A tryptophan on a β-strand is the most distinctive residue of this site, which also takes in nearby loops bearing a histidine and an arginine. The target is a Rieske domain-containing protein from Alicyclobacillaceae, and the binder is a 121-residue nanobody. All structures and binding effects here are computational predictions, with no experimental measurements behind them.

Target sequence: MSLVKVASLPALQEQSMQRVRVNDTDVLLLWVNGTVYAVSDTCTHARVSLADGWLEGDILCCPRHGGKFDLKTGKAVAFPAIRSLPKYLVHVDGEDVYVDVE

Starting nanobody: QVQLQESGGGLVQAGGSLRLSCAASRSNDRIKIMNWYRQPPGMQRELVATIDRDGSPFYADSVKGRFTISRDRARNTVYLQMNSLKPEDTGVYYCNAIAIPRGSFYGQSYWGQGTQVTVSS

Numbering is sequential along each chain rather than by an antibody scheme. At the start, the binder's CDR1 and CDR3 loops flank target Trp54, CDR2 meets target Arg64 and His65, and CDR3 forms backbone hydrogen bonds with target Leu55. Every substitution is in the binder, and each mutant is built on and compared with the best design so far.

## Mutant 1

With p.Lys32Arg + p.Ile33Val + p.Phe58Arg + p.Tyr106Ser, predicted affinity is far lower. The original residues span all three binder loops and touch target residues including Trp54, His65, Phe79 and Leu55. The mutant cannot be placed reliably on the target, and no single substitution can be blamed.

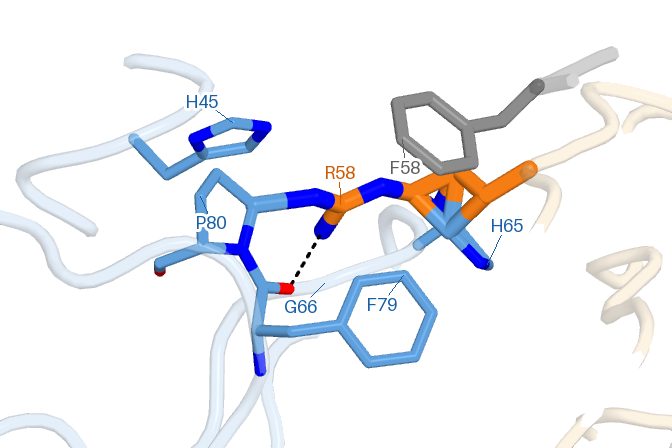
Substitution p.Phe58Arg near target His65, Phe79 and Pro80, with the old side chain gray, the new one orange and target residues blue. Here and below, any dashes link polar atoms that lie close in one sampled model; the text follows the consensus of the predictions, so the two can differ.

## Mutant 2

The p.Lys32Tyr mutant ranks lower. In CDR1, Lys32 lies against target Trp54 and hydrogen-bonds to the backbone of target Asp52. Tyrosine keeps only the tryptophan contact, and its rigid ring may fit less comfortably than a flexible chain.

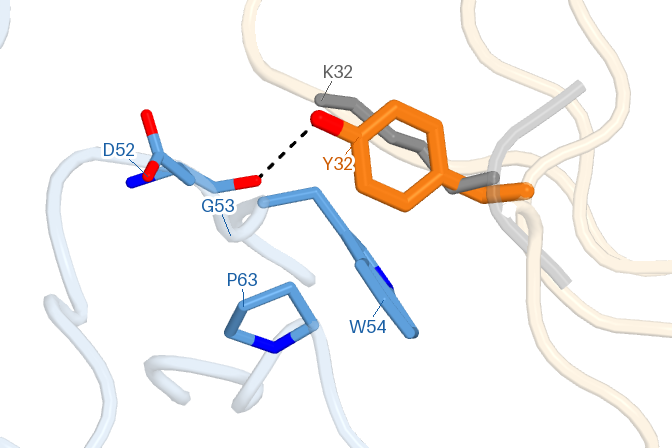
Substitution p.Lys32Tyr beside target Asp52 and Trp54.

## Mutant 3

Substituting p.Ser56Arg gives much lower predicted affinity. Ser56 in CDR2 nestles against target Arg64 and His65, hydrogen-bonding to the histidine through side chain and backbone. Arginine leaves the binding mode uncertain, plausibly because it brings bulk and positive charge next to another arginine.

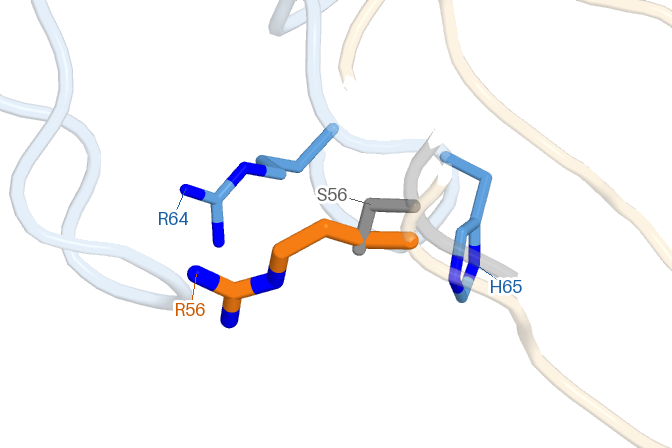
Substitution p.Ser56Arg beside target Arg64 and His65.

## Mutant 4

The p.Lys32Met mutant ranks higher and becomes the best design so far. Like tyrosine, methionine gives up the hydrogen bond to target Asp52 and retains contact with Trp54, so that bond is evidently dispensable. A flexible, uncharged chain probably suits the indole ring better.

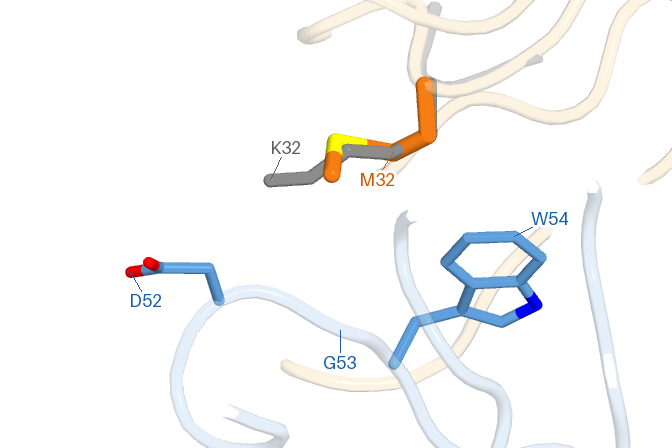
Substitution p.Lys32Met beside target Asp52 and Trp54.

## Mutant 5

Predicted affinity is far lower for p.Asp52Tyr + p.Gly107Phe. Binder Asp52 in CDR2 forms a salt bridge with target Arg64, while Gly107 in CDR3 bonds backbone to backbone with target Leu55. No dependable complex emerges, and either the lost charge or the added bulk could be responsible.

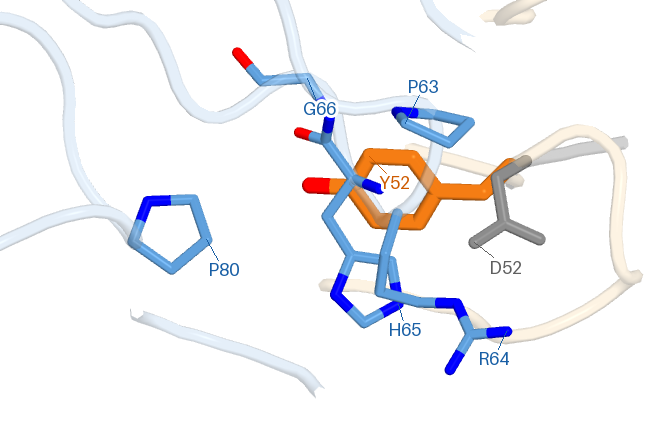
Substitution p.Asp52Tyr near target Arg64 and His65, with the mutant laid onto the earlier design's pose.

## Mutant 6

The pair p.Asp52Thr + p.Tyr106Ile ranks much lower. Threonine cannot supply the charge that pairs with target Arg64, and isoleucine replaces a CDR3 ring that lay against target Leu55. The mutant's placement is uncertain, and the two effects cannot be separated.

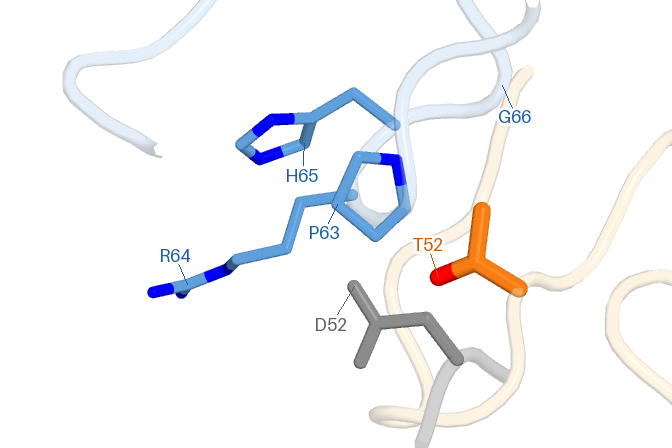
Substitution p.Asp52Thr near target Arg64 and His65.

## Mutant 7

For p.Ile100Tyr, predicted affinity is far lower. Ile100 in CDR3 rests on target Trp54, but with tyrosine there the model finds no convincing arrangement. The space beside the indole may be too tight for another ring.

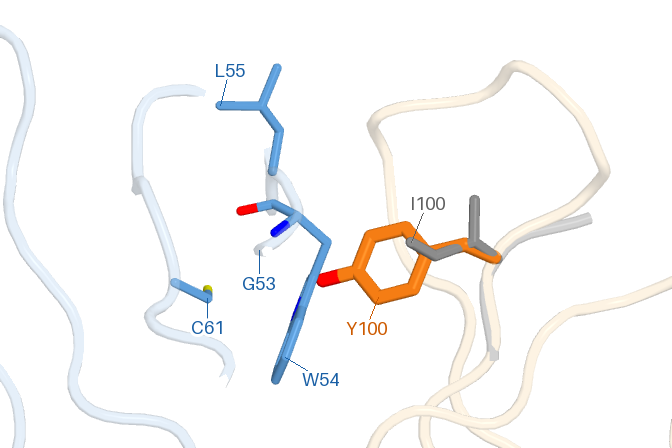
Substitution p.Ile100Tyr near target Trp54 and Leu55, with the mutant laid onto the earlier design's pose.

## Mutant 8

With p.Phe58Leu the design ranks higher, and leucine is carried forward. In the Met32 design, Phe58 of CDR2 touches target His65 and Phe79; leucine reaches Pro80 as well. A smaller, branched hydrophobic side chain seems to settle better among these rings.

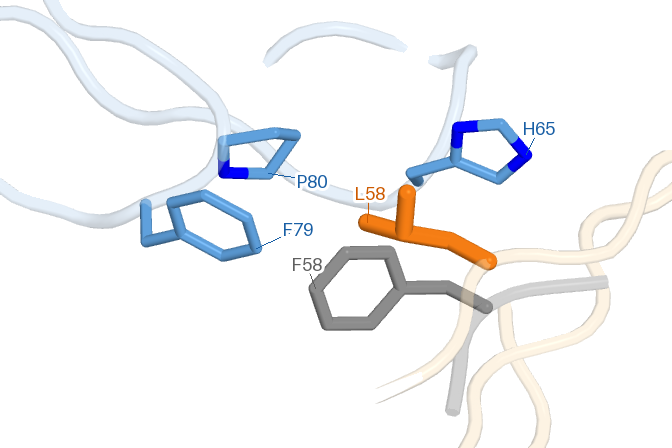
Substitution p.Phe58Leu beside target His65, Phe79 and Pro80.

## Mutant 9

The p.Asp52Lys mutant has much lower predicted affinity. In the best design so far, binder Asp52 sits against target Arg64 and His65 while maintaining its salt bridge. Lysine yields no trustworthy complex, consistent with a longer, positive side chain being repelled by Arg64.

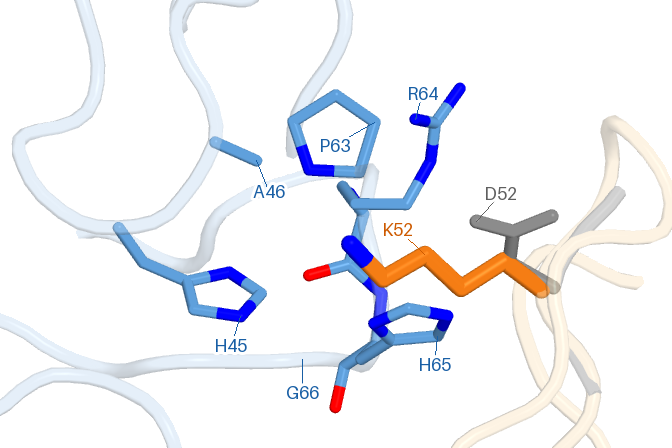
Substitution p.Asp52Lys near target Arg64 and His65, with the mutant laid onto the earlier design's pose.

## Mutant 10

Introducing p.Asp52Glu makes the design rank far lower. Glutamate preserves the salt bridge to target Arg64 and trades packing on His65 for a hydrogen bond to its backbone. However, binder Ile33 and Thr50 lose contact with His65, and binder Ser56 loses its backbone hydrogen bond to it. One extra methylene apparently disturbs the surrounding fit, so charge alone is not enough.

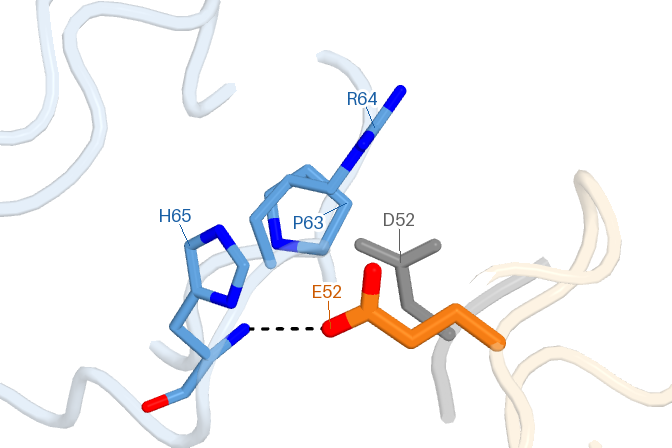
Substitution p.Asp52Glu beside target Arg64 and His65.

## Mutant 11

Predicted affinity is much lower with p.Leu58Asp. Aspartate still touches target His65 but loses leucine's contacts with Phe79 and Pro80. The two side chains are similar in shape, which suggests that this nonpolar patch disfavors the carboxylate.

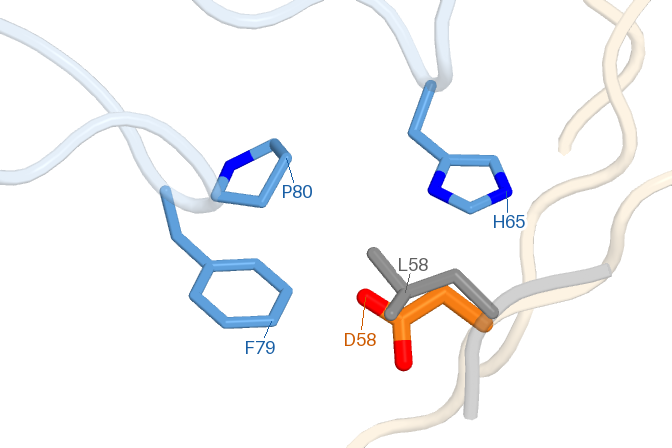
Substitution p.Leu58Asp beside target His65, Phe79 and Pro80.

## Mutant 12

The p.Asp52Arg mutant ranks far lower. A long, positive side chain replaces the salt-bridge partner of target Arg64, and no reliable binding mode results. Together with lysine and glutamate, this suggests that binder position 52 needs both negative charge and short reach.

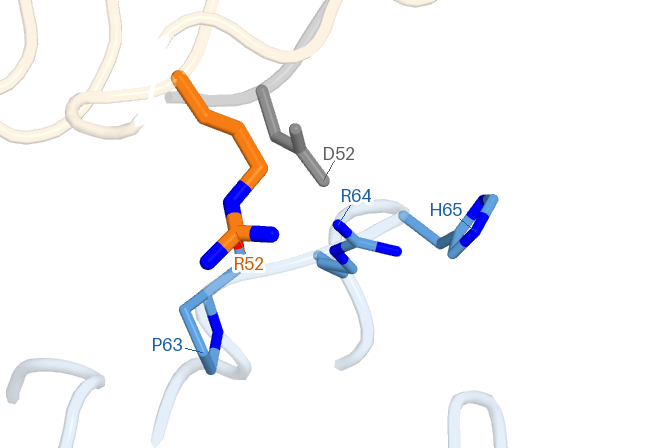
Substitution p.Asp52Arg near target Arg64 and His65.

## Mutant 13

Combining p.Met32Leu + p.Thr50Ser + p.Phe105Gly + p.Tyr106Phe gives far lower predicted affinity. Binder residues 32, 50 and 106 previously touched target Trp54, His65 and Leu55, respectively, while Phe105 covered target Gln15, Ser16 and Met17. Glycine removes that cover and may loosen CDR3, but the mutant's position is unresolved and the cause is not isolated.

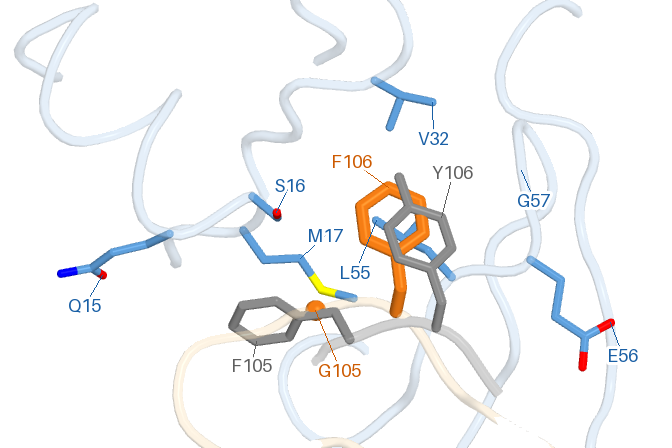
Substitutions p.Phe105Gly + p.Tyr106Phe near target Gln15, Ser16, Met17 and Leu55.

## Mutant 14

With p.Ile33Tyr + p.Ser56Ala, the design ranks much lower. Ile33 in CDR1 bridges target Trp54 and His65, and the hydroxyl of binder Ser56 bonds to His65. Crowding by tyrosine or loss of the hydroxyl could explain why no clear complex is found.

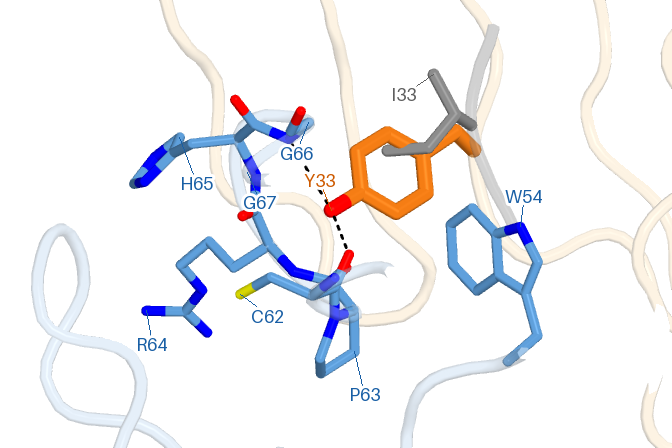
Substitution p.Ile33Tyr near target Trp54 and His65.

## Mutant 15

Predicted affinity is higher for p.Ile33Leu + p.Phe105Thr, and both substitutions are kept. Leu33 still bridges target Trp54 and His65. Thr105 gives up target Gln15, keeps Ser16 and Met17, and adds packing against Leu55 to the existing backbone hydrogen bond. An aromatic ring is therefore unnecessary at 105, although either substitution could account for the gain.

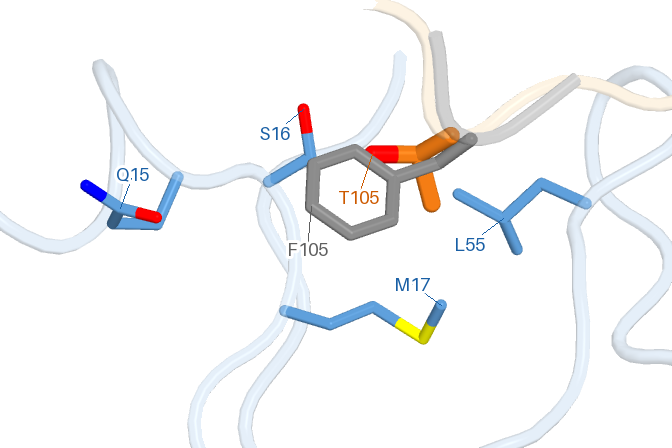
Substitution p.Phe105Thr beside target Gln15, Ser16, Met17 and Leu55.

## Mutant 16

The combination p.Thr50Asn + p.Leu58Tyr + p.Ile98Val + p.Gly107Met ranks far lower. It alters binder residues that meet target His65, the Phe79–Pro80 patch, Trp54 and the Leu55 backbone. Without a dependable model of the complex, the loss cannot be assigned to any one of them.

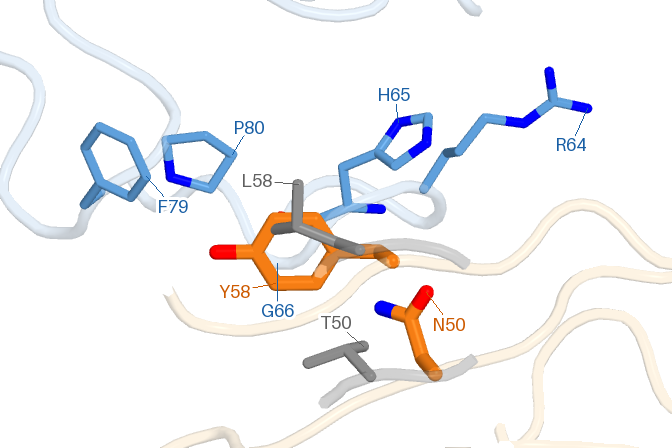
Substitutions p.Thr50Asn + p.Leu58Tyr near target His65, Phe79 and Pro80.

## Mutant 17

For p.Ile98Val + p.Ile100Val + p.Thr105Val + p.Ser109His, all in CDR3, predicted affinity is higher, and the set is retained. Val98 and Val100 stay against target Trp54, and Val105 keeps the contacts threonine made. His109 forms a hydrogen bond to target Glu56, where serine had no lasting contact. That bond may help, but it is not tested alone. Val98 also appeared in mutant 16, showing that a substitution cannot be judged by its group's outcome.

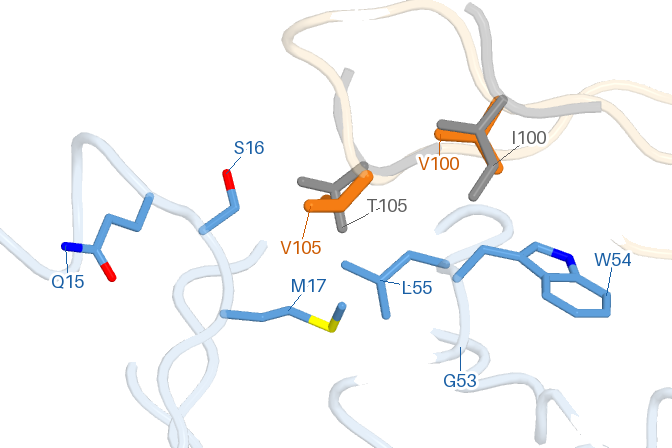
Substitutions p.Ile100Val + p.Thr105Val near target Ser16, Met17, Trp54 and Leu55.

## What the predictions favor

Mutant 17 is the best design overall, ranking far higher than the start, with a confidently predicted interface. It carries p.Lys32Met + p.Ile33Leu + p.Phe58Leu + p.Ile98Val + p.Ile100Val + p.Phe105Val + p.Ser109His.

Final nanobody: QVQLQESGGGLVQAGGSLRLSCAASRSNDRIMLMNWYRQPPGMQRELVATIDRDGSPLYADSVKGRFTISRDRARNTVYLQMNSLKPEDTGVYYCNAVAVPRGSVYGQHYWGQGTQVTVSS

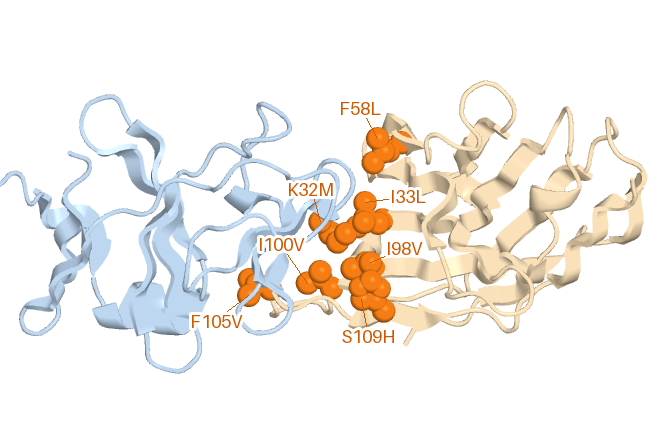
The whole final complex, with the target pale blue, the binder pale orange and side chains that differ from the start as orange spheres.

Around target Trp54, the predictions favor aliphatic side chains: methionine at binder position 32, leucine at 33 and valines at 98 and 100. Tyrosine at 32 or 100 lowers predicted affinity.

At target Arg64 and His65, they favor keeping the short polar residues of CDR2. Binder Asp52 and Asp54 form salt bridges with the arginine, Ser56 and the Pro57 backbone hydrogen-bond to the histidine, and Thr50 rests against it. Positive charge at binder 52 or 56 is best avoided, as is lengthening Asp52 to glutamate. Beside target Phe79 and Pro80, binder position 58 prefers leucine to phenylalanine, and aspartate fares poorly.

Along target Leu55, the favored design preserves backbone hydrogen bonds from binder positions 105 and 107, with a small branched side chain at 105, packing from Tyr106, and His109 reaching target Glu56. Gly107 is replaced only in combinations, which rank far lower, so keeping it is the cautious choice.